Q: The target is a DUF4426 domain-containing protein from Gammaproteobacteria.

Target sequence: MNPAPVTRKLAGVMLALVLCQFGQAEQSVEVGGYTVHYSVVPSTFLQPSVAARHNIVRANNRAVITIAARHERSMKPPSQISGSFTNLLSQKIALEFKQIVEGDARYFIAAFLYTSEEPLTFRIQLHLADGPKSVTFKQAVYAL

Starting nanobody sequence: EVQLVESGGGLVQAGGSLRLSCVASGIGYDLFNMAWYRQPPGNERDWVATIFLLLTFYADSVKGRFTVSRDNAKNTLYLQMNSLEPEDTATYYCWDKSRKIWGQGTLVTVSS

Predicted complex (target, then binder):
């Protein structure tokens, strides 16, 4: 008898892979008393209705970065963010963020083209209450 | 201090639907990284669904039947449960993953 059912192993592996990717996609960085949550995923991971609502084209060559920042003492979220990423060839691509406002929550979303699962270096500037701050993180877009 | 309070549990016939709510308290609260777990009687707590930023993830056993969502204006996380089966009987908990806070749970009983 196998130690676990095949469906449970596949579900466990899928869950573990999703949790591992989700845990990696659930990356955060602390800056200026803010926790900056970010995810970088293929555009096809967005539900069609979510992508449509935000005018995001779901395609195999497009990815989406989503950023939200929370202050531990309930200060206002960043009013604006900007940023770019660089690929392994040191080409710098600007990100055009759109703001999504839901009650007190504020998300920043940008779509971009990508061609491979190479690691990208993201540089994000946040306009915080005590001045601009930057965060840098490395992330690959995992397709299929 | 932040607290999570679930509601909406109850007794429902197999094939039925319930909508669970988890209300978060606290000034400037956000629901960026939230999950639902369930604990069947006499068993361990199992992951059900996660919402992170604009992404949602589901356990295979609930895919297509359950939908997690949130309303940040109301500080409320939801779990819509459709096509309920007796195996869905459990106490359902919301979990704030970044703050590591559990709710008190709400009991769902699905009769055959």
């Amino acid at each position: 008898m196998n130690p676990a059912p095949v469906t449970r192993k596949l579900a466990g592996v899928m869950l573990a892979l999703v949790l591992c990717q989700f845990g990696q996609a659930e990356q955060s960085v602390e800056v200026g008393g803010y926790t900056v949550h970010y995810s970088v995923v293929p555009s096809t991971f967005l539900q069609p209705s979510v992508a449509a609502r935000h005018n995001i084209v779901r395609a195999n060559n497009r990815a989406v970065i989503t950023i939200a920042a929370r202050h531990e003492r309930s200060m206002k979220p960043p009013s604006q963010i900007s940023g770019s990423f660089t690929n392994l060839l040191s080409q710098k691509i600007a990100l055009e963020f759109k703001q999504i406002v839901e009650g007190d929550a504020r998300y920043f979303i940008a779509a971009f083209l990508y061609t491979s699962e190479e690691p990208l270096t993201f540089r994000i500037q946040l306009h915080l209450a005590d001045g601009p701050k930057s965060v840098t993180f490395k992330q690959a877009v995992y397709a299929l | 201090e932040v607290q999570l309070v679930e509601s909406g549990g109850g007794l429902v016939q197999a094939g039925g639907s319930l909508r669970l709510s988890c209300v978060a308290s606290g000034i400037g609260y956000d629901l960026f990284n939230m999950a639902w777990y369930r604990q069947p009687p006499g068993n361990e707590r199992d992951w059900v669904a996660t919402i992170f930023l604009l992404l949602t993830f589901y356990a295979d056993s609930v895919k297509g039947r359950f939908t997690v969502s949130r309303d940040n204006a109301k500080n409320t996380l939801y779990l819509q449960m459709n096509s309920l089966e007796p195996e869905d009987t459990a106490t359902y908990y919301c979990w704030d993953k970044s703050r590591k806070i559990w709710g008190q749970g709400t009991l769902v009983t699905v009769s055959s």

A: All structures and outcomes here are computed predictions, with no experimental measurements behind them.

Q: Numbering each chain sequentially, what does the binder mutation L55W in CDR2 do?

A: This candidate scores below the starting design, which remains the running best. Leucine rests against target V41 and F45. Tryptophan keeps both, reaches target L46 and V64, and hydrogen-bonds to S39, but binder L54 loses target V50. The larger ring may gain its contacts at its neighbor's expense.

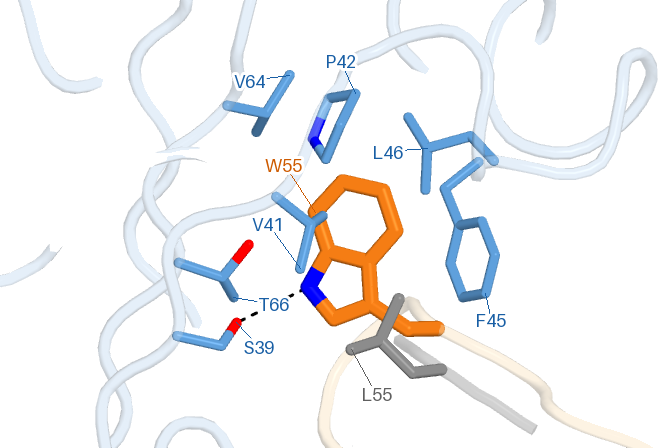
L55W near target S39, V41, F45 and L46, with the old side chain gray, the new one orange and target residues blue. Here and below, any dashes link polar atoms that lie close in one sampled model; the discussion ignores those that don't recur across predictions.

Q: What about L54I next door?

A: Computed binding is about the same, so leucine stays. Isoleucine keeps target V50 and trades T66 for L46 and Y107, while binder L53 loses Y107. Either aliphatic shape seems to suit this largely nonpolar patch.

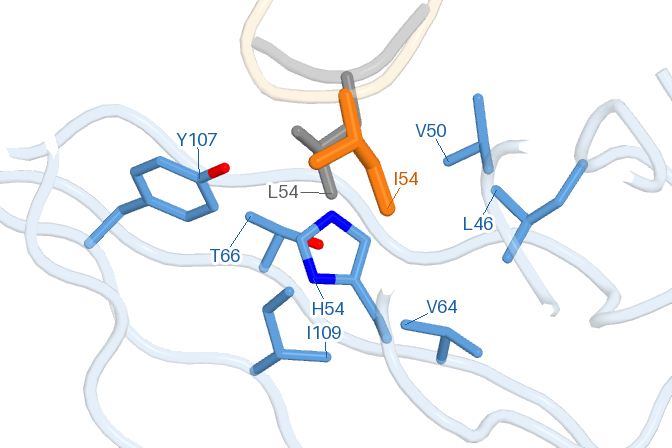
L54I among target L46, V50, T66 and Y107.

Q: How does F57N, also in CDR2, fare?

A: It scores level with the running best and is not kept. Phenylalanine lies against target F22, whereas asparagine only grazes target V6. The pose shifts and binder S98 gains a hydrogen bond to target H37, which may offset the lost aromatic contact.

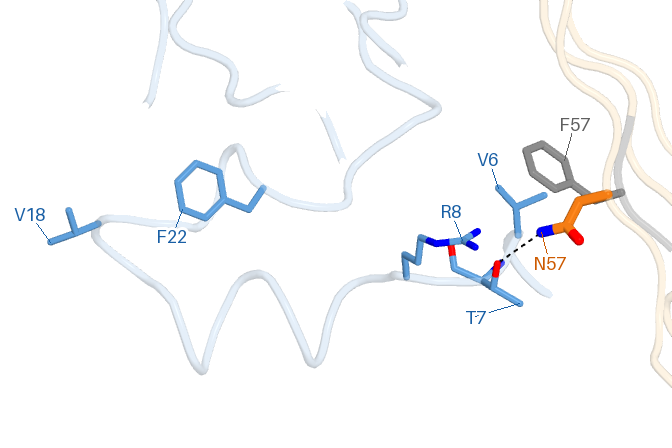
F57N with target V6, V18 and F22.

Q: And S98N in CDR3?

A: The predicted effect is neutral, so serine stays. Serine only brushes target H37 and R70, while asparagine hydrogen-bonds to H37. That bond may do little more than replace one to water.

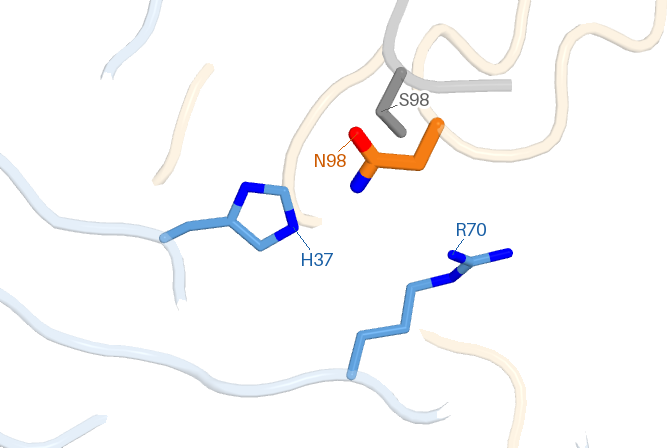
S98N beside target H37 and R70.

Q: What happens with L53E in CDR2?

A: Computed binding goes down sharply, and the mutation is dropped. Leucine nestles among target H37, Y38, T66 and Y107. Glutamate keeps Y107 and hydrogen-bonds to T66, but the pose shifts, and binder F32, L54 and R99 each lose a contact. Partly burying a charge probably costs more than a new salt bridge from binder R70 to target E102 repays.

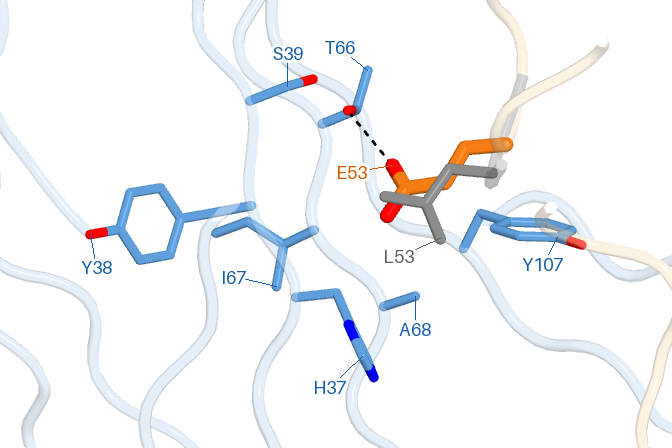
L53E among target H37, Y38, T66 and Y107.

Q: What does F32I in CDR1 do?

A: It comes out ahead in the prediction and becomes the running best. Phenylalanine contacts target A68, A105 and Y107, while isoleucine keeps A68 and turns to H37 and R70. Binder L53 also picks up target S39. The smaller, branched side chain may fit more snugly against the target's strands.

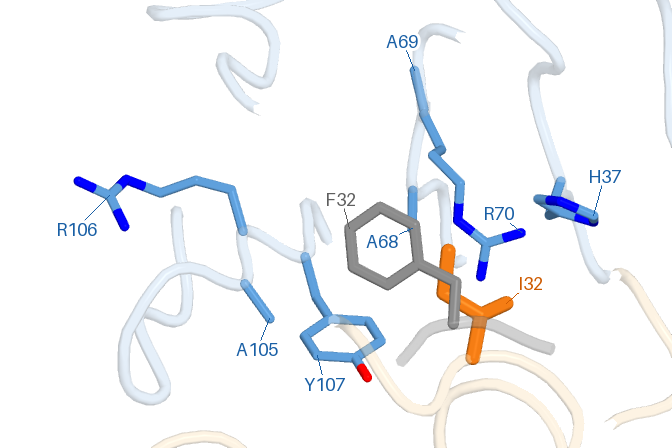
F32I with target H37, A68, R70, A105 and Y107.

Q: With I32 in place, how about N33D in CDR1?

A: It is computed to be unfavorable and is set aside. Asparagine lightly touches target E26. With aspartate the binder adopts a different pose, placing that residue against target V50 and near the negative E102. Repulsion from E26 may disfavor the original arrangement.

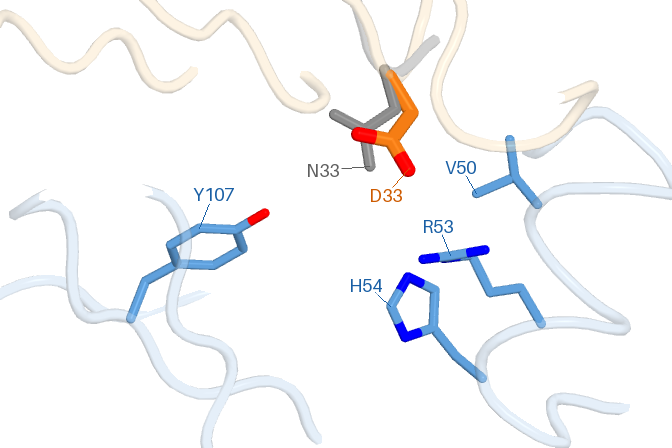
N33D near target V50, R53 and H54, with the old binder laid onto the new pose.

Q: And L53Y in CDR2?

A: This candidate scores far below the running best, so leucine stays. Tyrosine retains target T66, A68 and Y107 but gives up H37, Y38 and S39. The pose shifts, and despite some gains elsewhere, binder I32 loses target H37 and A68. The ring is probably too bulky for this site.

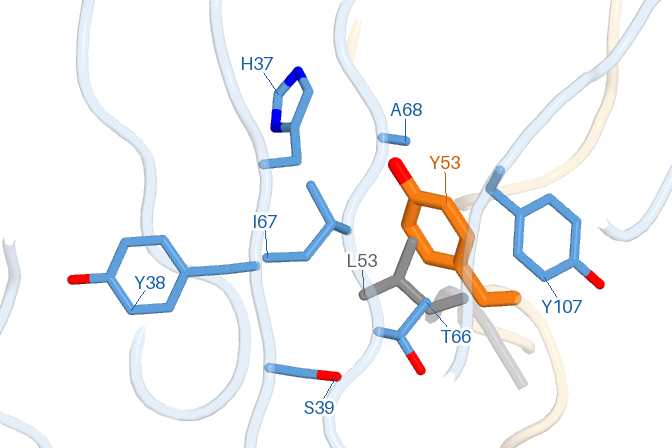
L53Y among target H37, S39, T66, A68 and Y107.

Q: What comes of Y29M in CDR1?

A: Computed binding hardly moves, and tyrosine is retained. It only skims target M75, and methionine finds no stable contact, so there seems little to lose here in this design.

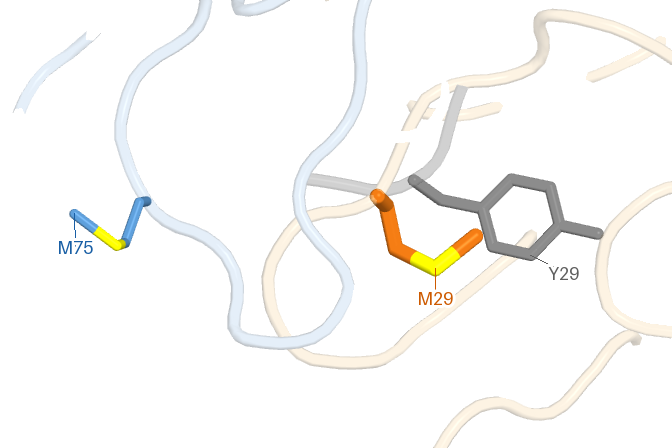
Y29M beside target M75.

Q: How does F52H in CDR2 turn out?

A: The predicted effect is negative, leaving the running best unchanged. Phenylalanine spans target A25, E26, H37 and Y38, while histidine just grazes Y38 and S39 in a shifted pose. Binder T56 gains a hydrogen bond to target Q47, but that apparently cannot replace the packing of the larger, less polar ring.

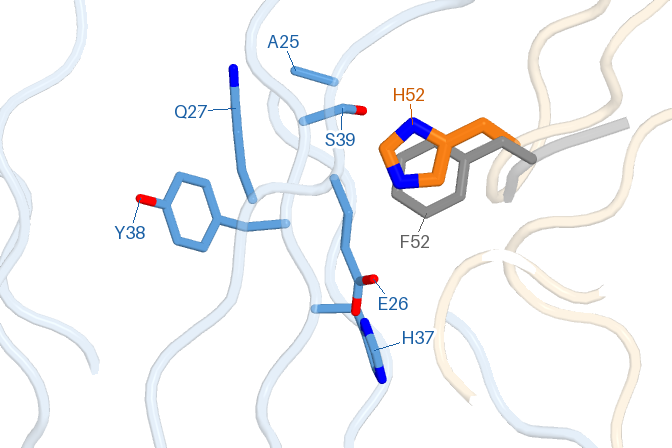
F52H with target A25, E26, H37, Y38 and S39.

Q: What about D30G in CDR1?

A: Computed binding goes up, and D30G joins F32I in the running best. Aspartate forms a salt bridge with target R70, whereas glycine hydrogen-bonds to it through the backbone. Binder Y29 now settles against target S74, M75 and K76. Glycine's small size and backbone freedom may let CDR1 approach that target loop, outweighing the lost charge pair.

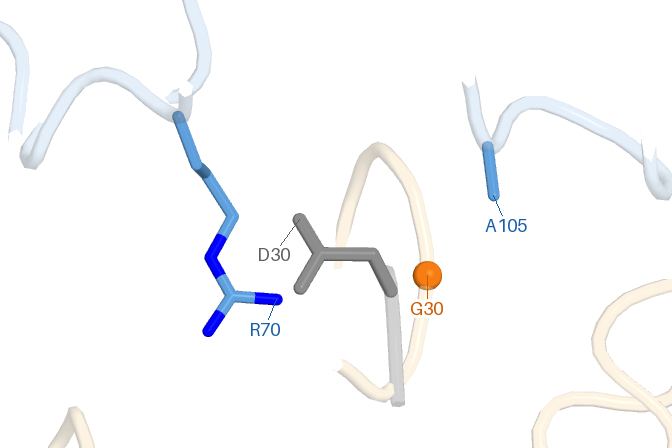
D30G beside target R70 and A105.

Q: How does N33D behave on this new background?

A: It comes out behind in the prediction again and is discarded. Asparagine's faint contact with target E26 gives way to a different pose, where aspartate meets target V50, forms a salt bridge with R53 and hydrogen-bonds to H54. These attractive local contacts seem not to make up for leaving the original pose.

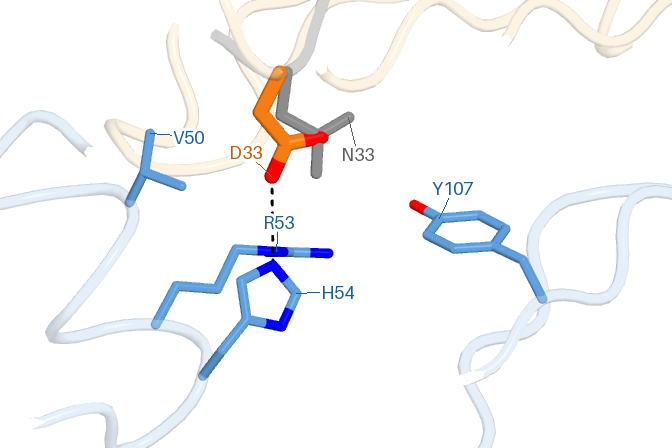
N33D with target V50, R53 and H54, the old binder overlaid on the new pose.

Q: And L53T in CDR2?

A: The prediction is about even, so leucine remains. Threonine keeps target T66 and Y107, hydrogen-bonding to T66, but loses H37, Y38, S39 and A68. As the pose shifts, binder N33 gains hydrogen bonds to target E26 and H37, while binder Y29 loses some loop contacts. Being compact and uncharged may make threonine tolerable where glutamate and tyrosine are not.

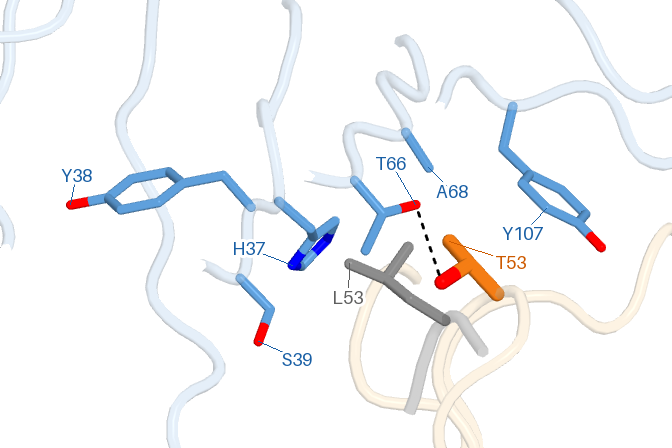
L53T among target H37, T66, A68 and Y107.

Q: What does the neighboring L54D do?

A: It is computed to be strongly unfavorable and is not kept. Leucine sits against target V50 and T66. Aspartate keeps V50, pairs with target R53 and hydrogen-bonds to Y107, but lies near E102. The pose shifts, separating binder G30 from target R70 and binder F52 from target E26. Charge repulsion and the cost of shedding water may both contribute.

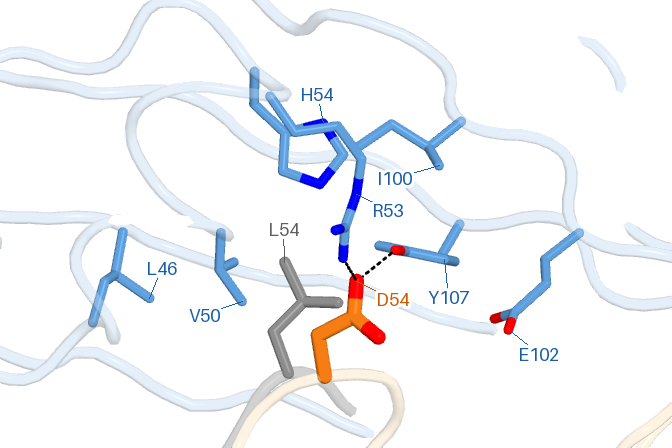
L54D with target V50, R53, E102 and Y107.

Q: How about N33K in CDR1?

A: It scores about the same as the running best, which keeps asparagine. Where asparagine brushes target E26, lysine brushes A25, E26 and H37 without forming a salt bridge. Binder L54 gains target I109 and binder L53 loses target H37, perhaps an even trade.

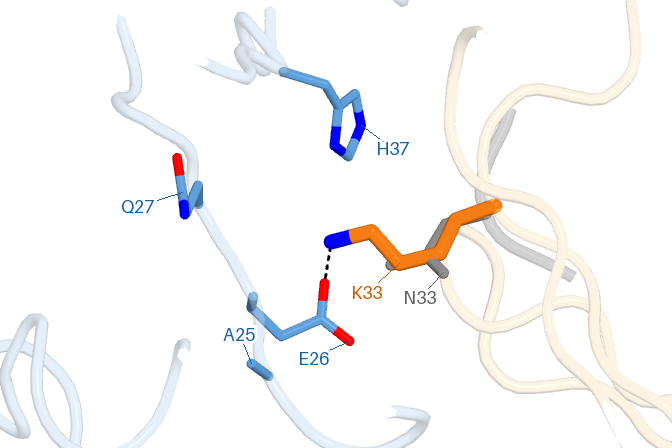
N33K near target A25, E26 and H37.

Q: What is the effect of G28V in CDR1?

A: The predicted effect is positive, making this candidate the running best. Glycine only skims target R70 and S74, and valine is similarly peripheral to R70 and D104, so its own contacts do not explain the gain. Elsewhere, binder I27 gains target S74 and framework W47 gains target F22, while binder L31 loses a backbone hydrogen bond to target Y107 and binder L53 loses target H37. Valine may act indirectly by restricting the loop's shape.

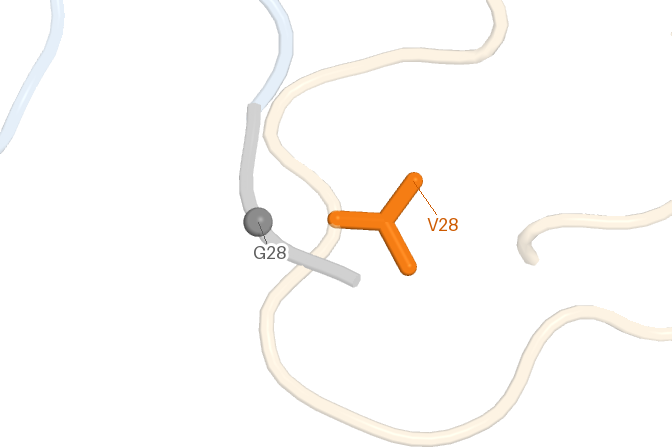
G28V, with the old binder laid onto the new pose and no target residue close enough to be drawn.

Q: And G30F in the same loop?

A: Computed binding goes down, so glycine stays. Phenylalanine reaches target A68 and A105, but the backbone hydrogen bond to target R70 disappears, as does the one from binder S98 to that arginine. As with aspartate, a side chain here may hinder the loop's fit.

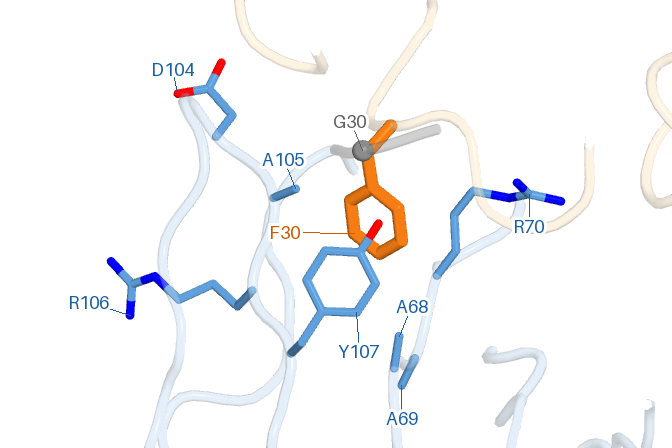
G30F with target A68, R70 and A105.

Q: Which design is best overall?

A: The one carrying G28V, D30G and F32I, all in CDR1. It scores far above the starting design, and its interface is predicted with confidence.

Final sequence: EVQLVESGGGLVQAGGSLRLSCVASGIVYGLINMAWYRQPPGNERDWVATIFLLLTFYADSVKGRFTVSRDNAKNTLYLQMNSLEPEDTATYYCWDKSRKIWGQGTLVTVSS

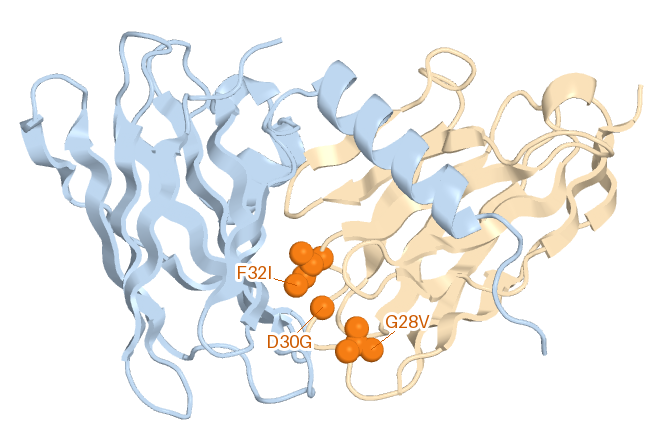
The final complex, with the target pale blue, the binder pale orange and the side chains that differ from the start as orange spheres.

Q: What does this target want from a binder?

A: The predictions favor a hydrophobic CDR2 against the target's strands and adjoining helices. That means phenylalanine at binder position 52 by target H37 and Y38, a compact uncharged residue at 53 by T66 and Y107, leucine or isoleucine at 54 by V50, and leucine over tryptophan at 55 by V41.

In CDR1 they favor valine at 28, isoleucine at 32 against target H37, A68 and R70, and glycine at 30, whose backbone bonds to target R70 while binder Y29 lies along the target's S74 to P77 loop. Binder K97 pairs with target E26, and binder N72 hydrogen-bonds to target E102 and Y107, though no candidate tests their importance.

The predictions disfavor acidic residues at binder positions 33, 53 and 54, and bulky rings at 30, 53 and 55. A new salt bridge or hydrogen bond tends not to help when it comes at the cost of the surrounding fit.